# Designing a minibinder against 2-deoxyribonucleoside glycosidase

The target is 2-deoxyribonucleoside glycosidase.

Target sequence: MGINKKIYLASPLGFSESTFSFMQKIETSLIELGYVIINPWRLTNSDEFERIGQILNENERIKAYRKLNLEIGTRNENAINESEIILAILDGTDVDSGTASEIGYAFAKNKRIIGYRNDFRMAGENPGSIINIQVEYWILKSNGIILHDLRELIEYFKNID

Starting binder: SDVAYQENALEQAEMLAPQVGDKRAAQSLLRQMRATRADKKLTQKQKFKKVLGLFKQMARLAQ

Predicted structure:
């Protein structure tokens, strides 16, 4: 049982409102199984964005955003390194570039990568791949799998060693 | 860690609570989770088990 193992949730920024509710279902299900979920969207301090957005001078505002963006990158890097498992949300017409970048980094850091794709559209370069060939390779080579619905996800995480 | 789980579960429970129809039950569960975390007589493993049980109840209410 993977109780207290940390899962980094790699998910696209700005996905639709309906996927926000769905992401919460995934988080709730895994927390019920005893996992710790690190969601980078919840790591971002909304007060920081609000304060920066109110800066009147355009150049100062841009500088503040650049600094915050580097801080966000550092937080995400550390979160991936602290995690045992990466759960990557692969829905969309293409795998999100940020998610794909995190998958590549996590693979290089020897993390197990589990994909989730409920999107029925094929997004691979040929019929042998359901998503980008290289992203799929990283997932499989990490000793991971691509899961296709919430039931599969729950069953997998119940039985993972 | 057991402490990290408790923090994560409470944060998620706080986000679920507005979706629960039984407002009193949801707030009671949040109070119990907070009290469990503050209870100096419990080990972190005991706190983990109690918070996990309370989270499951919250999740059921939010369905």
């Amino acid at each position: 049982m993977g109780i207290n193992k940390k899962i980094y949730l790699a998910s696209p920024l700005g996905f639709s409102e309906s996927t926000f509710s769905f992401m919460q279902k995934i988080e709730t299900s895994l927390i019920e199984l005893g996992y710790v979920i690190i969601n980078p969207w919840r790591l971002t301090n909304s007060d920081e964005f609000e304060r920066i957005g109110q800066i009147l001078n355009e150049n100062e505002r841009i500088k503040a955003y650049r600094k915050l963006n580097l801080e966000i990158g550092t937080r995400n890097e550390n979160a991936i390194n602290e995690s045992e498992i990466i759960l990557a949300i692969l829905d969309g017409t293409d795998v999100d570039s940020g998610t794909a970048s995190e998958i590549g980094y996590a693979f290089a850091k020897n993390k197990r990568i589990i994909g989730y794709r409920n999107d029925f559209r094929m997004a691979g370069e040929n019929p042998g791949s359901i998503i980008n060939i290289q992203v799929e390779y990283w997932i499989l080579k990490s000793n991971g799998i691509i899961l296709h619905d919430l039931r599969e996800l729950i069953e997998y995480f119940k039985n993972i060693d | 860690s057991d402490v990290a789980y408790q923090e994560n579960a409470l944060e998620q429970a706080e986000m679920l609570a507005p979706q629960v129809g039984d407002k009193r039950a949801a707030q009671s569960l949040l109070r119990q989770m907070r009290a469990t975390r503050a209870d100096k007589k419990l080990t972190q493993k005991q706190k983990f088990k109690k918070v996990l049980g309370l989270f499951k109840q919250m999740a059921r209410l939010a369905q």

Nothing here is measured in the lab: both the structures and the effects on binding are computational predictions.

## Helix 1 side chains and position 52 on helix 3

Trial 1 is M15L, and it is predicted to bind much more weakly than the parent sequence, meaning the best design so far. In helix 1 of the binder, M15 rests against target R42. With leucine, no reliable bound arrangement emerges, so there are no new contacts to compare. Leucine is shorter and branched, and a plausible reading is that meeting R42 takes a long, flexible side chain. M15 stays.

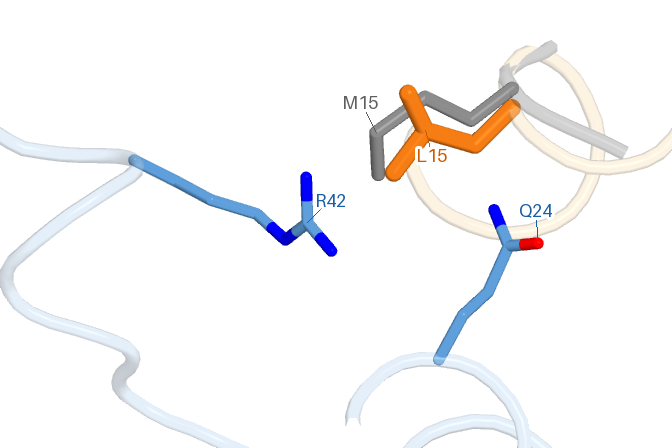
M15L near target Q24 and R42, overlaid on the parent's pose, with the old side chain in gray, the new one in orange and target residues in blue. Here and below, any dashes link polar atoms that lie close in one sampled model; the text counts only contacts that most of the models share.

Trial 2, Q19S, also gives far weaker predicted binding. Binder Q19, further along helix 1, hydrogen bonds to target Q24, whereas the serine variant cannot be placed on the target with confidence. Serine can form hydrogen bonds too, but its hydroxyl sits close to the backbone and probably cannot span the gap that glutamine does. The swap is dropped.

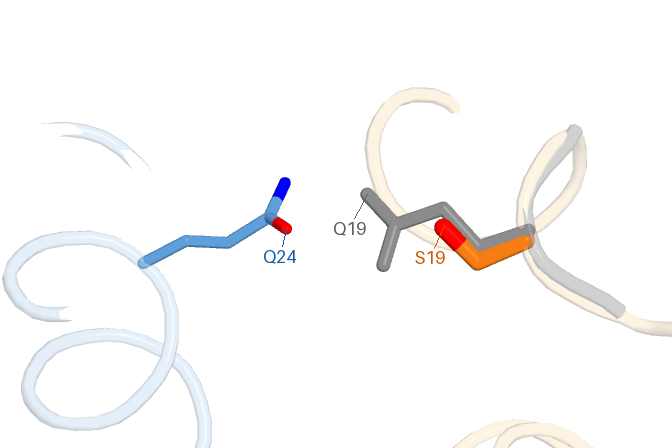
Q19S beside target Q24, overlaid on the parent's pose.

With N8T in trial 3, the binder is predicted to bind much more weakly. Its N8 lies against target I31 and V36 and hydrogen bonds to the backbone of I37, a strand residue. The threonine variant's position is uncertain. An asparagine amide is well suited to pairing with exposed backbone, and threonine, being shorter and less comfortable in a helix, may fail to reproduce that geometry. N8 is retained.

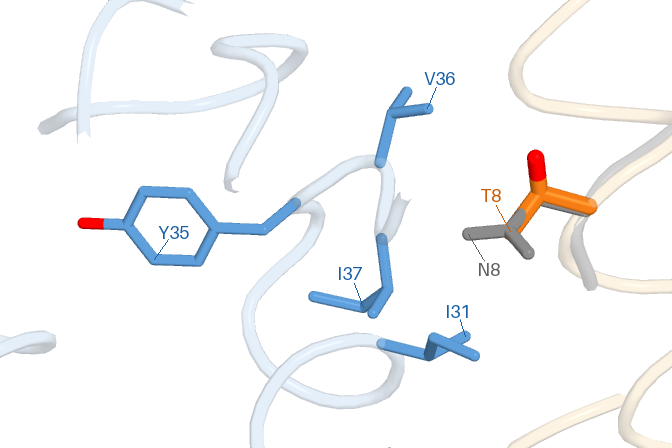
N8T with target I31, Y35, V36 and I37, overlaid on the parent's pose.

Trial 4 makes L52M in helix 3, and predicted binding falls steeply. Binder L52 leans on target E32, while the methionine version has no dependable docking arrangement. Both side chains are hydrophobic and similar in size, so the original contact does not explain such a large effect. The parent sequence is unchanged.

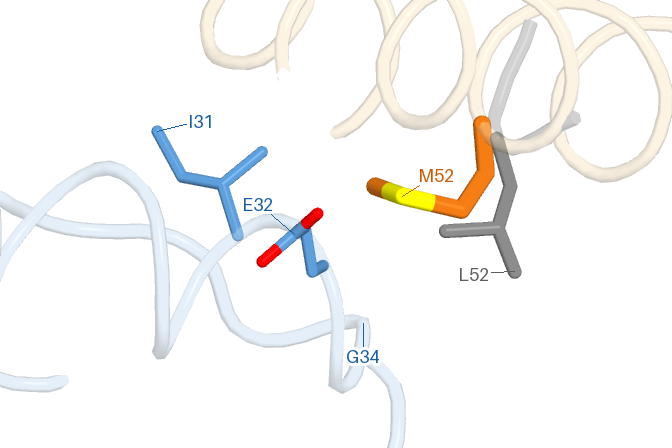
L52M near target I31, E32 and G34, overlaid on the parent's pose.

## The N-terminal end and the contacts around target I31 and E32

Trial 5 combines D2Y/V20A, and the pair is predicted to bind more tightly. Near the start of helix 1, binder D2 hydrogen bonds to target N4, and Y2 trades that bond for packing against the same residue. Binder position 20, in a loop, makes no persistent target contact as either valine or alanine. Elsewhere, binder Q12 gains a hydrogen bond to the backbone of target Q24.

The tyrosine ring may cover the N4 loop more usefully than a small charged group, or the alanine may let helix 1 settle differently. Neither swap is tested alone, so the credit cannot be divided. Both enter the parent sequence.

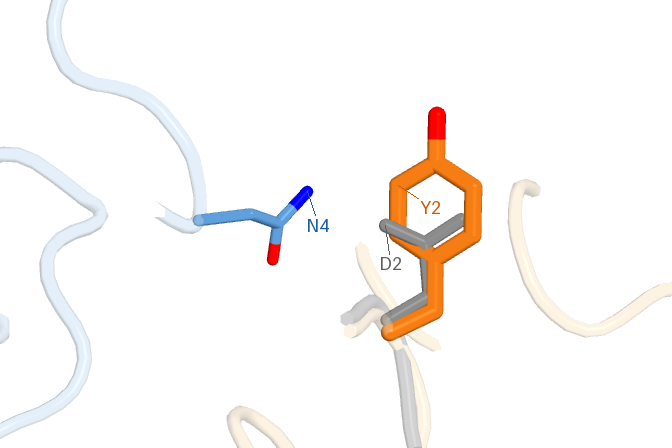
D2Y next to target N4.

A59D, in trial 6, is predicted to bind far more weakly than this new parent. Binder A59 in helix 3 sits against target E32, and the aspartate variant finds no convincing placement. The likely problem is that a larger, negatively charged side chain now faces a glutamate, where alanine offers only a neutral methyl group. A59 remains.

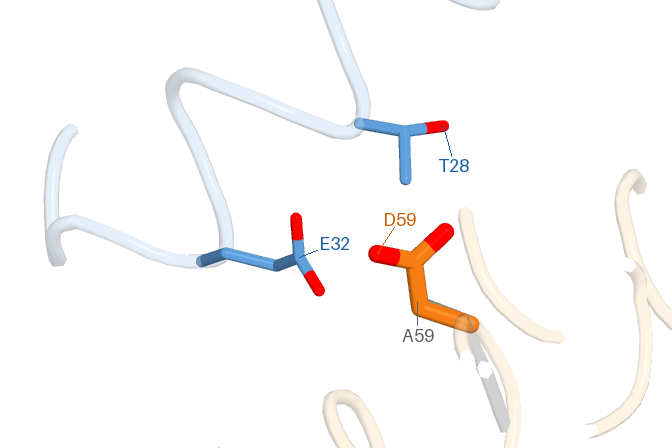
A59D with target T28 and E32, overlaid on the parent's pose.

Trial 7 pairs Y5N/N8D, with much weaker binding predicted. In helix 1, binder Y5 hydrogen bonds to the backbone of target I31 and lies across I31, G34, Y35 and V36, while binder N8 bonds to the I37 backbone. The model leaves the double variant's placement unresolved. Asparagine lacks the broad surface of a ring, and aspartate lacks asparagine's side-chain hydrogen bond donor. Either loss could be responsible, and neither swap is kept.

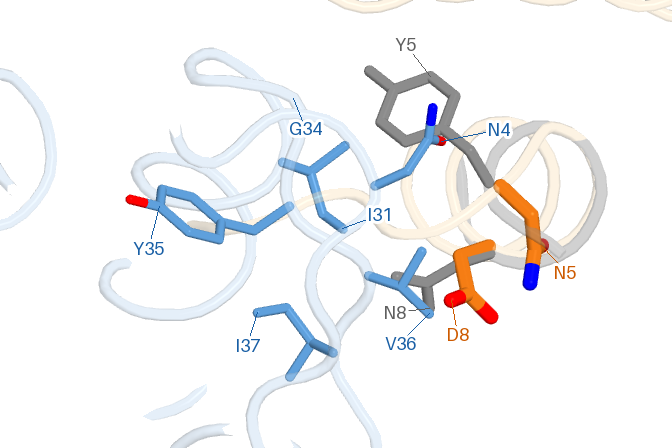
Y5N/N8D among target N4, I31, G34, Y35, V36 and I37, overlaid on the parent's pose.

For trial 8, Y5V/Q19L, the prediction is again a large loss of binding. The parent's Y5 bonds to the target I31 backbone and its Q19 bonds to target Q24, but the variant has no trustworthy bound structure. Neither new side chain can hydrogen bond, and valine also covers much less surface than tyrosine. Greasy replacements seem a poor exchange, although their separate effects are unknown. Both are discarded.

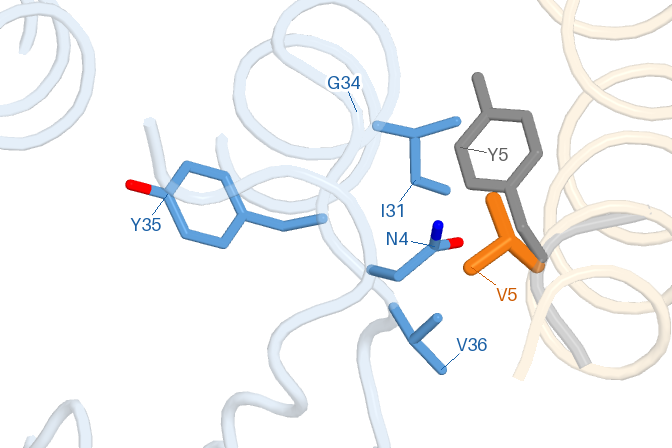
Y5V near target N4, I31, G34, Y35 and V36, overlaid on the parent's pose.

## Positions 12 and 4 on helix 1, and 53 and 52 on helix 3

Trial 9 introduces Q12W, which is predicted to bind about as tightly as the parent sequence. Binder Q12 hydrogen bonds to target T28 and the Q24 backbone, and touches I31. Tryptophan keeps a bond to T28 and spreads over target Q24, E27, I31 and R42, but loses the backbone bond. The wider packing may roughly offset that loss. There is evidently room for a large ring in the model, but with no clear gain Q12 stays.

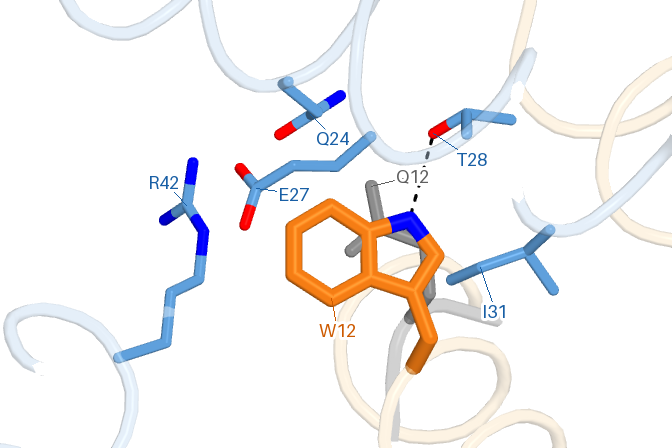
Q12W with target Q24, E27, T28, I31 and R42.

In trial 10, A4H is predicted to bind much more weakly. Binder A4 nestles against V36 on a target strand, and with histidine the complex cannot be modelled confidently. A bulky, polar ring may crowd a spot where a methyl group fits against valine. Alanine is kept.

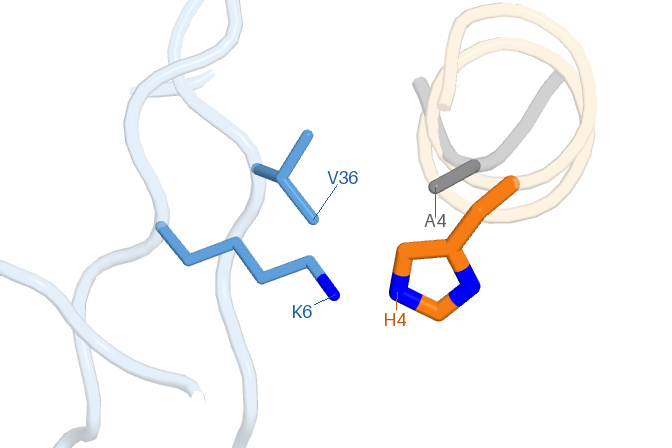
A4H near target K6 and V36, overlaid on the parent's pose.

Trial 11 is G53P, and here the binder is predicted to bind more tightly. Position 53 lies in helix 3 and has no lasting contact with the target before or after the swap, so contacts do not account for the gain. Proline restricts the backbone and might adjust how the helix presents its neighbors, but that is a guess, especially as proline usually disrupts helices. P53 joins the parent sequence.

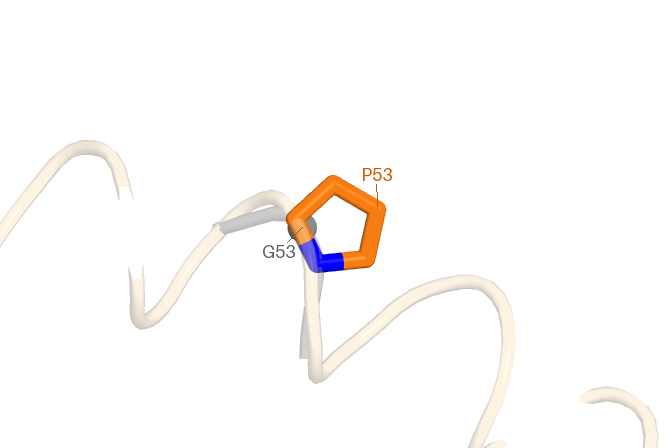
G53P, with no target residue close enough to be drawn.

Trial 12, L52Q, leaves predicted binding essentially unchanged. The binder's leucine packs against target E32, whereas glutamine hydrogen bonds to that residue's backbone. Binder F48 also picks up a contact with target G34. A polar contact can apparently stand in for the packing, so position 52 need not be hydrophobic. L52 stays, since the swap offers no clear advantage.

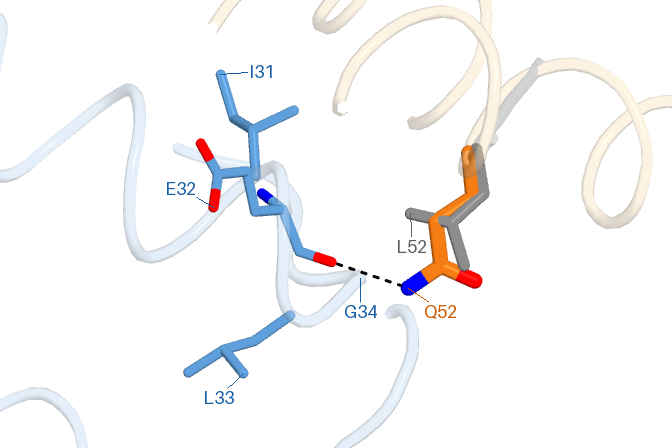
L52Q alongside target I31, E32, L33 and G34.

## Both ends of helix 1 and the contacts with target E32 and R42

Y5L/Q19P, in trial 13, is predicted to bind far more weakly. The swaps remove the binder ring that covers target I31, G34, Y35 and V36, along with the groups that bond to the I31 backbone and to Q24. No well-defined complex results. Proline could also distort the end of helix 1. Position 5 is again changed together with another site, so the loss cannot be pinned on it alone. The parent keeps Y5 and Q19.

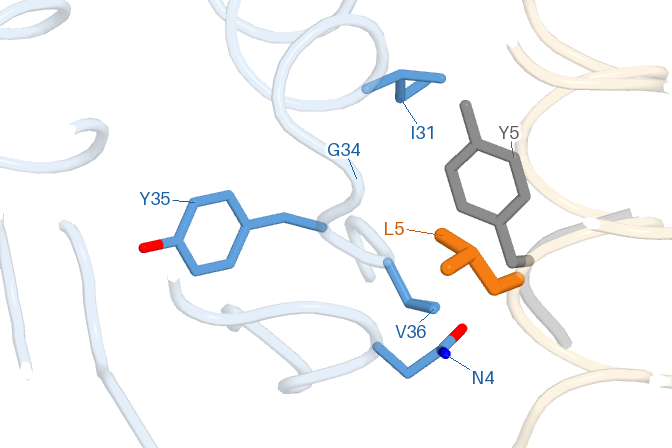
Y5L near target N4, I31, G34, Y35 and V36, overlaid on the parent's pose.

Trial 14 repeats L52M, now alongside Y2, A20 and P53, and much weaker binding is predicted once more. Leucine's contact with target E32 again gives way to an uncertain placement. Because glutamine is tolerated here, neither flexibility nor the loss of leucine's branching is a sufficient explanation. The cause remains unclear, and methionine is left out.

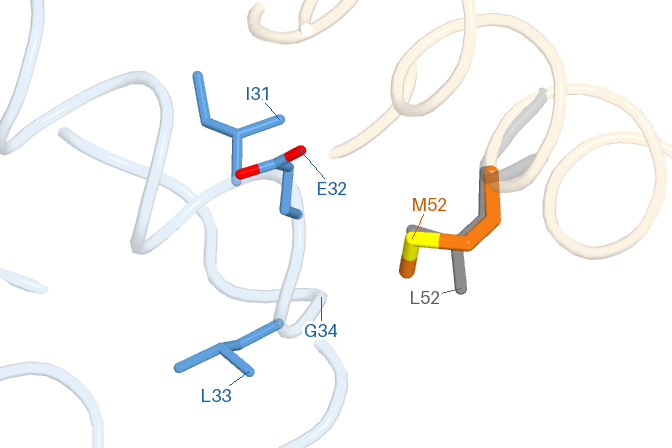
L52M with target I31, E32, L33 and G34, overlaid on the parent's pose.

Trial 15 brings in S1H/L16Y, and this variant is predicted to bind much more weakly. At the binder's N terminus, S1 only grazes target N4 and V36, while H1 packs against target N4, K5 and K6 and hydrogen bonds to E84. In helix 1, binder L16 touches target Q24, and Y16 keeps that contact while adding packing and a hydrogen bond to T28. Binder F48 gains contact with target G34, but binder Q19 loses its bond to Q24.

That lost bond may matter, which would agree with Q19S, though it is not isolated here and neither swap can be blamed individually. A richer set of contacts does not guarantee tighter predicted binding. Both swaps are dropped.

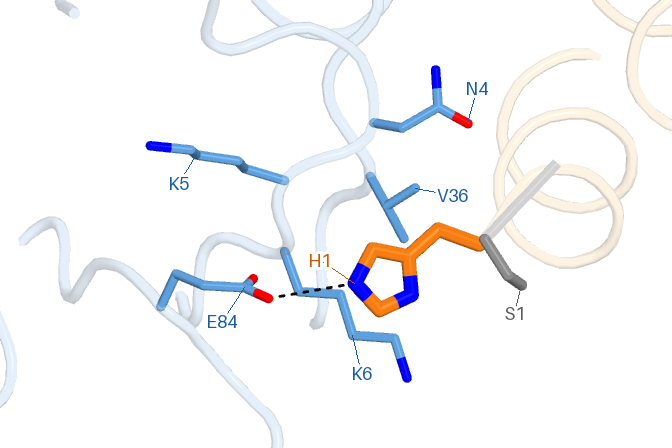
S1H with target N4, K5, K6, V36 and E84.

With M15R in trial 16, the binder is predicted to bind more tightly. Like methionine, binder R15 packs against target R42, but it also brings two positive charges close together. That would ordinarily be unfavorable, so charge does not explain the gain. Arginine is long and flexible, and its flat guanidinium group can stack with another despite the repulsion. Taken with M15L, this suggests that reach and shape matter more than charge here. R15 is carried forward.

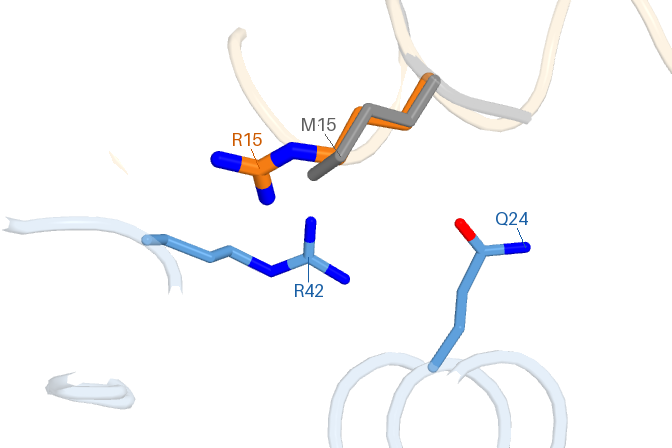
M15R near target Q24 and R42.

## The interface as a whole

The best design carries D2Y/M15R/V20A/G53P. It is predicted to bind much more tightly than the starting binder, and its interface is modelled with confidence.

Best binder: SYVAYQENALEQAERLAPQAGDKRAAQSLLRQMRATRADKKLTQKQKFKKVLPLFKQMARLAQ

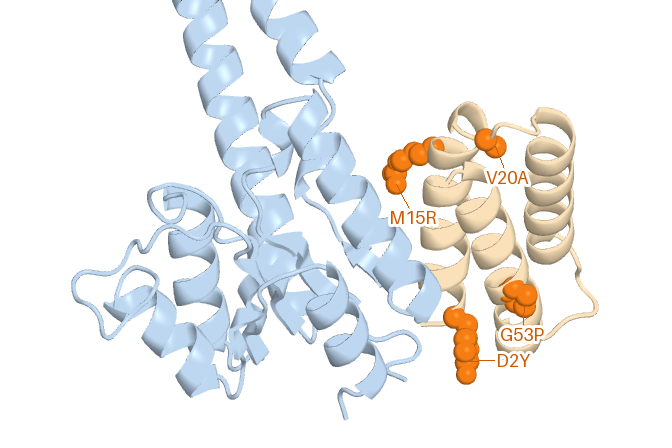
The whole final complex, with the target in pale blue, the binder in pale orange and the side chains that differ from the start as orange spheres.

The predictions favor a binder whose first helix combines close packing with well-placed hydrogen bonds. That means a small residue at position 4 against target V36, an asparagine at 8 for the I37 backbone and a glutamine at 19 for Q24. Y5 supplies a broad ring and a bond to the target I31 backbone, though it is only ever replaced in paired swaps. Position 12 accepts glutamine or tryptophan, both bonding to target T28, while L16 rests on Q24. Position 15 does best with a long side chain against target R42, arginine ahead of methionine. Y2 and A20 are favored as a pair.

On helix 3, binder F48 meets target I3, the untested F55 covers T28, I31 and E32, and L52, K56 and A59 gather around E32. The predictions favor leucine or glutamine at 52, alanine at 59 and, for unexplained reasons, proline at 53. They argue against an acid at 59, methionine at 52, histidine at 4, the S1H/L16Y pair, and shorter side chains at 8, 15 and 19.